A nanobody against a DUF951 domain-containing protein

The starting design is a nanobody that sits across a loop and the neighbouring strands of its target, a DUF951 domain-containing protein from the Terrabacteria group. All structures and outcomes here are computed predictions, and real binding may differ. Residues are numbered sequentially along each chain, without an antibody numbering scheme.

Target sequence: MISNDEYQLDSIVEMKKAHPCLSKSKQFKVVRLGADIKIKCLGCGNIIMLERNDFNSKVKKILKK

Starting nanobody: EVQLQASGGGLVQAGGSLRLSCAASRSLSDFDIVGWYRQAPGKQRELVASIFNDGRTEYPDSVKGRFAISRDNAENTVYLQMNSLKPEDTAVYYCNTMDFSMNEFWGQGTQVTVSS

Backbone model:
Amino acid sequence: MISNDEYQLDSIVEMKKAHPCLSKSKQFKVVRLGADIKIKCLGCGNIIMLERNDFNSKVKKILKK
Amino acid sequence: EVQLQASGGGLVQAGGSLRLSCAASRSLSDFDIVGWYRQAPGKQRELVASIFNDGRTEYPDSVKGRFAISRDNAENTVYLQMNSLKPEDTAVYYCNTMDFSMNEFWGQGTQVTVSS
């Protein structure tokens, strides 16, 4: 589980599960920070929103801070 | 919890058509993406159609122009229209969804058999 200090706006993360779009990308960009976080799939461009603790638990690693 | 019920499979001659249904236990508005997958014996499961929450669709080249995914939000159901079926389309077909929190759910499979 990562901590809030390990990422910021525009960070690139690898998620534990792929987005089930055609590209099956695991790479997402942080596009909004708040109580909830919006991340953008780098494969298809779709934006999803997770609760901060939920996001922290689903990240495999930070690719770019 | 999300339950997905896939149905509509069967035996069809090559060149024929089938429509699969995937009924969800919750509103389709809760899902980021709904997809149809297939798996033939001895092969890897492959995506054959996706529909996003905003209605956008994606298809791999192997089925593009032959398969069409659609939905009925009032019935919480996603459909896969399969036309110009070929023997290589023979597989167990599964529906799958991911909600906006990246929770993934799978339905039971429905068998599609295409005879020559």

The target's loop from H19 to K24 meets the binder's CDR1, CDR2, CDR3 and framework. Beside it, target N46 forms hydrogen bonds with binder D32 and R56. CDR3 also lies over the nonpolar target residues M15, F28 and I48 and reaches K58 on a helix.

The first design carries I33M in CDR1, where isoleucine rests against target P20 and C21. It underperforms the starting design in silico, and no reliable binding pose emerges. A flexible, unbranched methionine may fit this loop less well than the compact isoleucine.

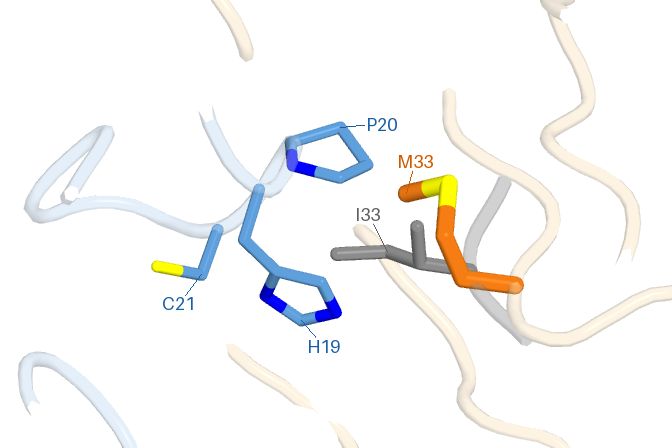
I33M beside target H19, P20 and C21, with the old side chain in gray, the new one in orange and target residues in blue. Only one of the repeated predictions is pictured each time, with dashes for its possible hydrogen bonds; the discussion ignores those that don't recur across predictions.

Y59F removes the hydroxyl from a CDR2 tyrosine that only grazes target L22. The design performs on a par with the start and is set aside. Phenylalanine is just as peripheral, so the hydroxyl probably contributes little.

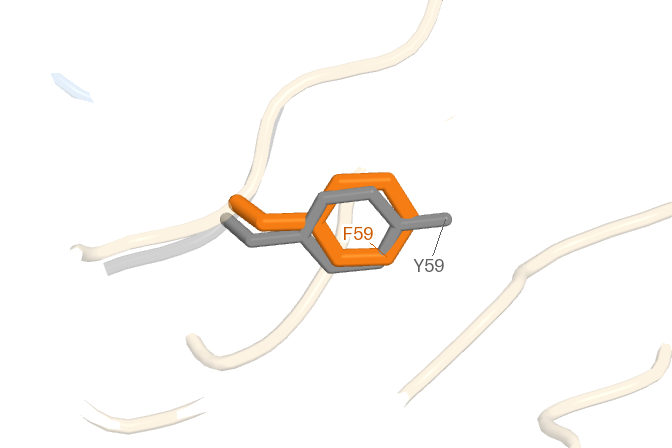
Y59F, with no target residue near enough to be drawn.

D32N changes a CDR1 aspartate that hydrogen-bonds to target H19 and N46 and lies against I48. This design outperforms the start in silico and becomes the best design so far. Asparagine keeps the same partners. Elsewhere, binder F52 reaches H19 and S101 bonds to the target's D54, while the R56 bond to N46 and the M102 contact with I48 disappear. A neutral amide, which both donates and accepts hydrogen bonds, may suit this partly nonpolar site better than a charge.

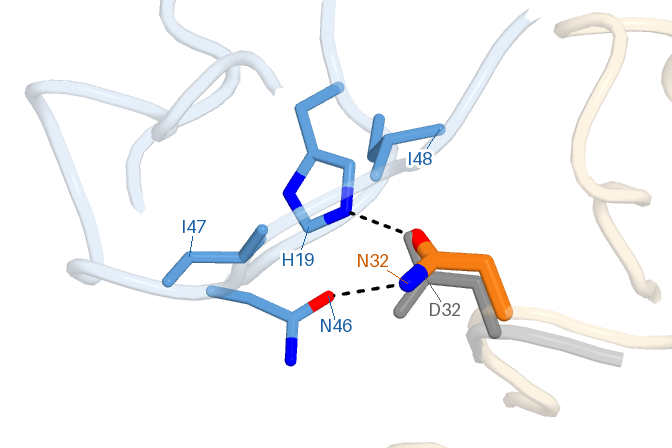
D32N with target H19, N46, I47 and I48.

In CDR2, F52L replaces a ring that touches target H19, C21, C44 and N46. The result outperforms the best design so far, and the mutation is carried forward. Leucine touches only N46, but the binder's D54 gains a hydrogen bond to that residue. A smaller side chain may let CDR2 settle closer to N46.

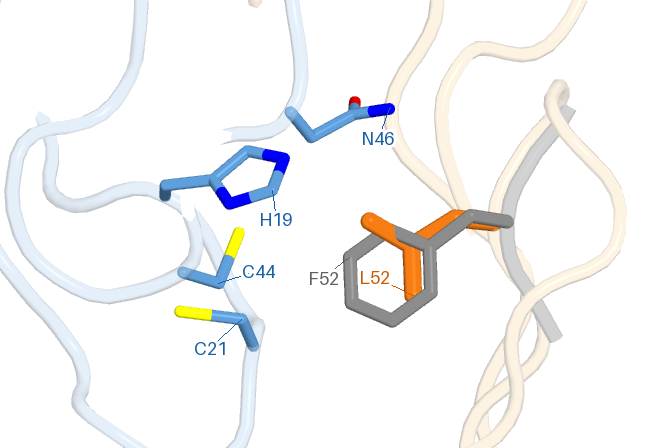
F52L with target H19, C21, C44 and N46.

M102E puts a carboxylate in CDR3, where methionine lies on target M15 and F28. The design underperforms by a wide margin and cannot be placed on the target with confidence. The likely cause is the cost of stripping water from a charge to bury it against nonpolar side chains.

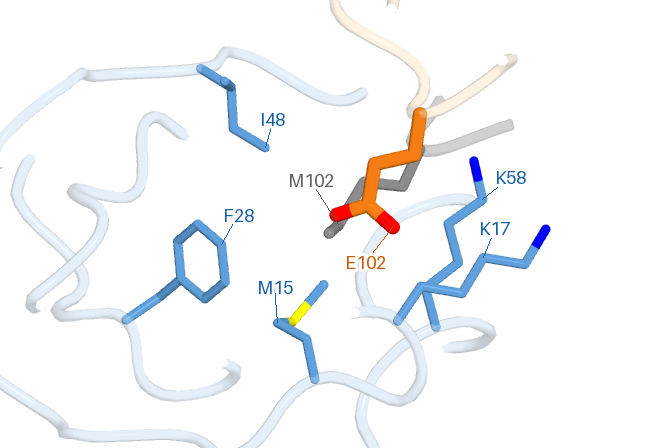
M102E with target M15, K17, F28, I48 and K58.

I33T swaps the isoleucine on target P20 and C21 for a smaller, more polar residue that is also branched. In silico it underperforms badly. Threonine keeps P20 but loses C21, and among other shifts, framework Y37 loses its hydrogen bond to target K24. Branching alone seems insufficient without isoleucine's nonpolar bulk.

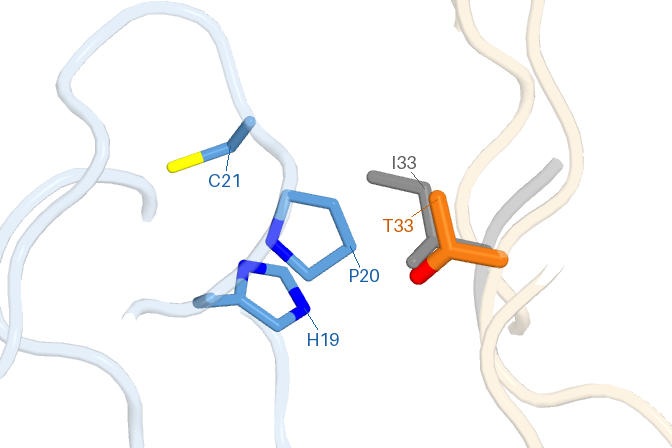
I33T with target H19, P20 and C21.

N96V alters a CDR3 asparagine that only brushes target P20. This design also underperforms heavily. Valine makes no lasting contact with the target, and the binder's N53 and D54 lose their bonds to N46, as does Y37 to K24. Direct contacts at position 96 do not explain the result; the asparagine may support the shape of the binding surface.

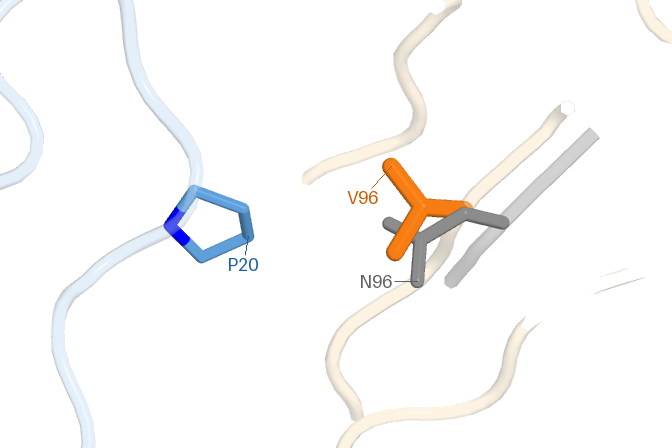
N96V with target P20.

M102F places an aromatic ring where methionine meets target M15 and F28. It far outperforms the best design so far and takes its place. Phenylalanine keeps both contacts and extends to I39, I48 and L50, while its backbone hydrogen-bonds to target K17. The broad, rigid ring appears to fill a hydrophobic patch that methionine only partly covers.

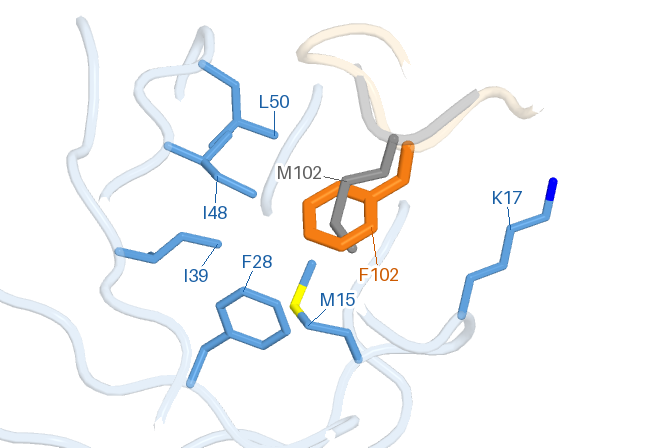
M102F with target M15, K17, F28, I39, I48 and L50.

F102A cuts that ring, which spans the patch from M15 to L50, back to a methyl group. The design underperforms severely, with no dependable pose. Being nonpolar is apparently not enough here, as the side chain must also be large enough to cover the patch.

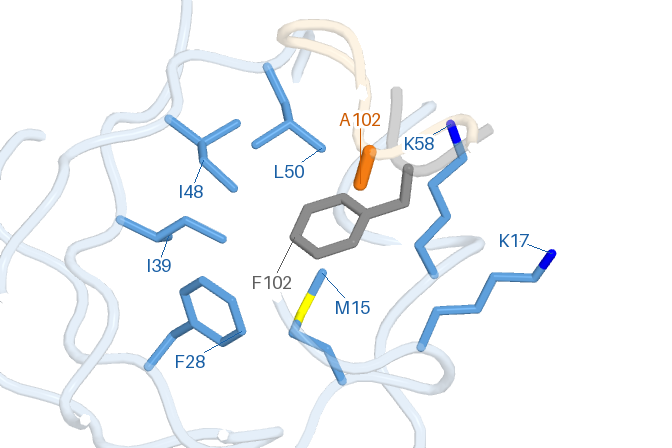
F102A with target M15, K17, F28, I39, I48, L50 and K58.

N32D restores the original aspartate in place of the asparagine that engages target H19, N46 and I48. It underperforms the best design so far. Aspartate retains those partners, but the binder's N53 and D54 lose their bonds to N46, and F102 slips off L50. The preference for the amide thus holds with L52 and F102 present, perhaps because a charge disturbs the network around N46.

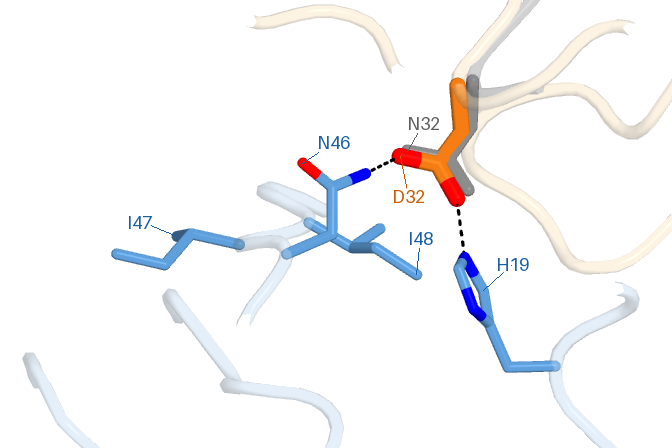
N32D with target H19, N46, I47 and I48.

R56G removes a CDR2 side chain that now hydrogen-bonds to the backbone of target C44. Performance in silico is essentially unchanged, and arginine stays. Glycine has no persistent contact, and the bond from binder D54 to N46 also goes, which suggests that neither bond is essential by itself.

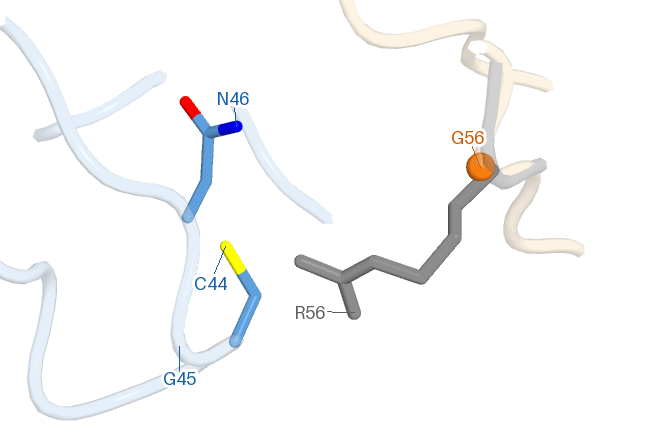
R56G with target C44, G45 and N46.

D54H replaces the binder's CDR2 aspartate, a hydrogen-bond partner of target N46. The design underperforms. Histidine hardly reaches N46, binder N53 loses its bond there too, and F102 loses its links to K17 and L50. Since the previous design tolerates losing the aspartate's bond, this wider rearrangement is the likelier cause.

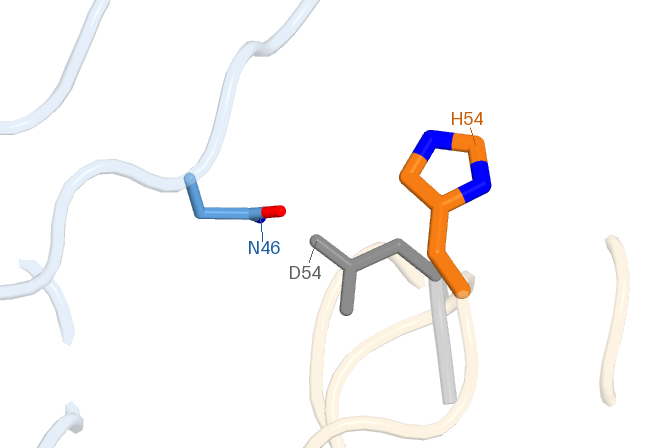
Binder D54H with target N46.

I33N brings an amide to the spot where isoleucine covers target P20 and C21. It underperforms by a large margin. Asparagine touches P20 and bonds to its backbone, but C21 is released and Y37 no longer lies against K24. The new hydrogen bond apparently cannot make up for the lost nonpolar fit.

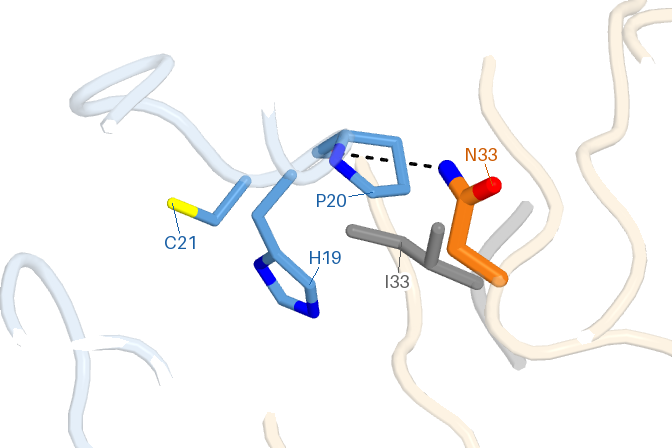
I33N with target H19, P20 and C21.

With N32F, a ring replaces the amide that bonds to target H19 and N46 and rests on I48. The design strongly underperforms in silico. Phenylalanine lies against H19, P20 and I48, but its side chain cannot form the hydrogen bonds, and binder D54 loses N46 as well. This position seems to need polar pairing more than added surface.

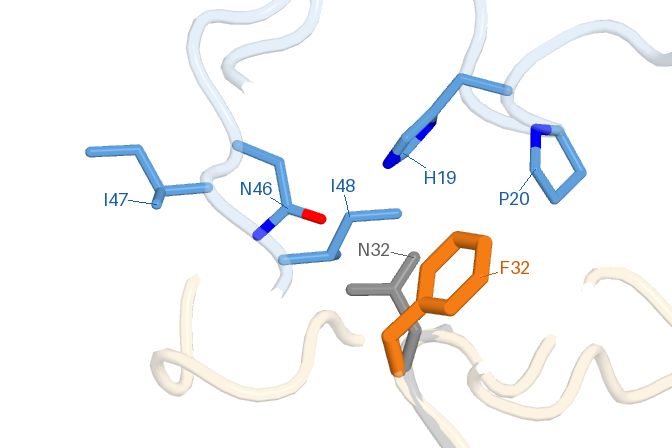
N32F with target H19, P20, N46, I47 and I48.

I33S shrinks the isoleucine against target P20 and C21 to a small alcohol. It underperforms greatly. Serine touches only P20, and the neighbouring N32 loses its hold on H19, N46 and I48. Isoleucine may therefore both fit the target loop and help position CDR1.

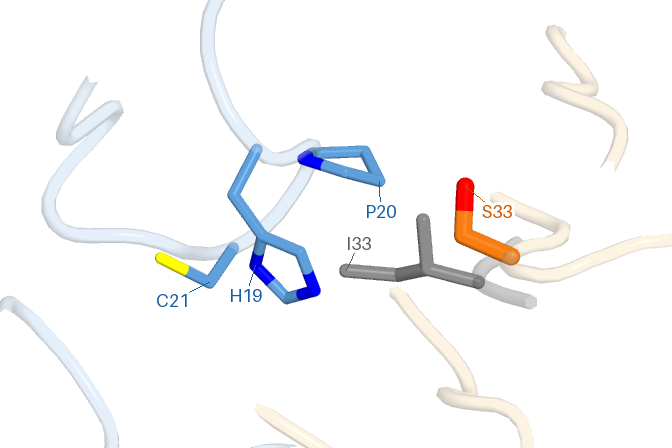
I33S with target H19, P20 and C21.

L52W introduces the largest aromatic side chain where leucine touches target N46. The design underperforms sharply, and its pose on the target is uncertain. Leucine fares better than phenylalanine and far better than tryptophan, which points to limited room at this site.

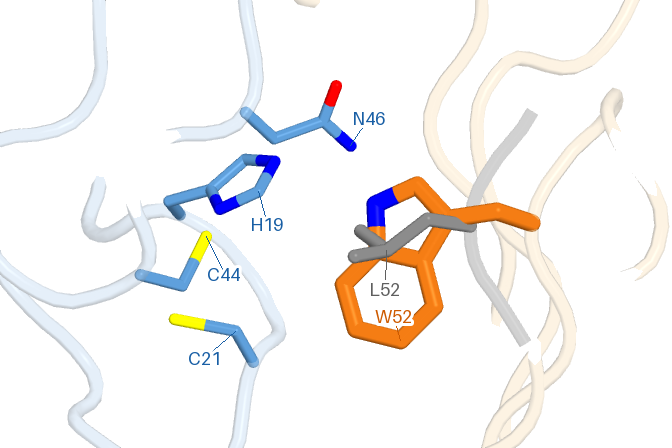
L52W with target H19, C21, C44 and N46.

M98N shortens a CDR3 methionine that lies on target P20 and makes it polar. It underperforms the best design so far. Asparagine still touches P20, but F102 loses I39 and L50, and Y37 stops leaning on K24. Methionine may better match the nonpolar proline ring and help keep CDR3 seated.

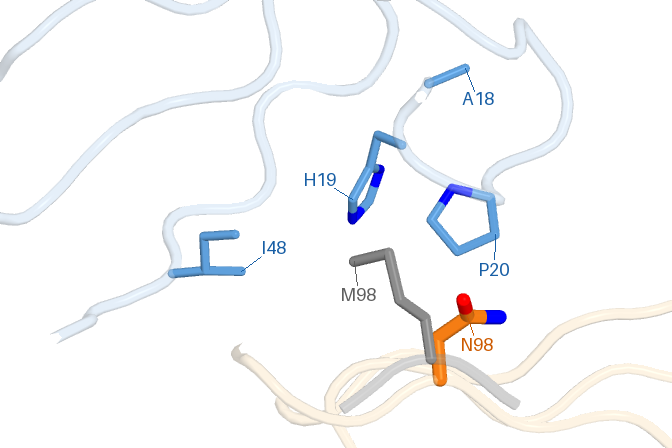
M98N with target A18, H19, P20 and I48.

The best design overall combines D32N, F52L and M102F. It far outperforms the start in silico, and its interface is predicted with confidence.

Final nanobody: EVQLQASGGGLVQAGGSLRLSCAASRSLSDFNIVGWYRQAPGKQRELVASILNDGRTEYPDSVKGRFAISRDNAENTVYLQMNSLKPEDTAVYYCNTMDFSFNEFWGQGTQVTVSS

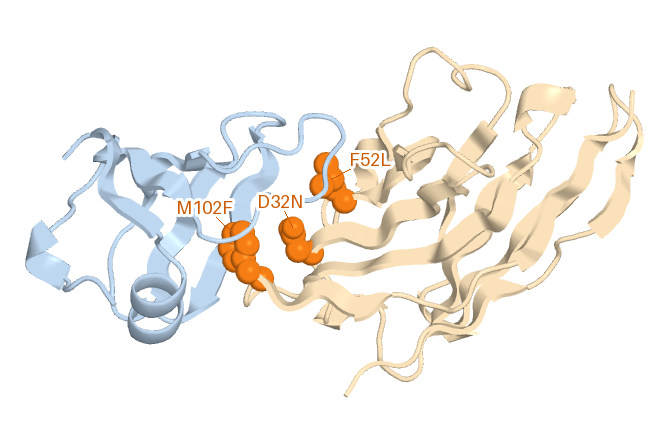
The final complex, with the target in pale blue, the binder in pale orange and the side chains that differ from the start as orange spheres.

The predictions favor a binder that covers the target's hydrophobic patch of M15, F28, I39, I48 and L50 with a large nonpolar side chain. Phenylalanine at binder position 102 does this best among the residues tried, while a charge or a very small side chain loses the pose. Against the target's P20 loop they favor isoleucine at 33 and methionine at 98. Polar replacements fare worse at both, and even methionine is a poor substitute at 33.

Around target H19 and N46, the predictions favor a neutral amide at binder position 32, a modestly sized leucine at 52 and aspartate over histidine at 54. Aromatic bulk at 32 or 52 is best avoided, and asparagine at 96 is worth keeping despite its slight contact. Positions 56 and 59 tolerate the mutations tried, without any predicted gain.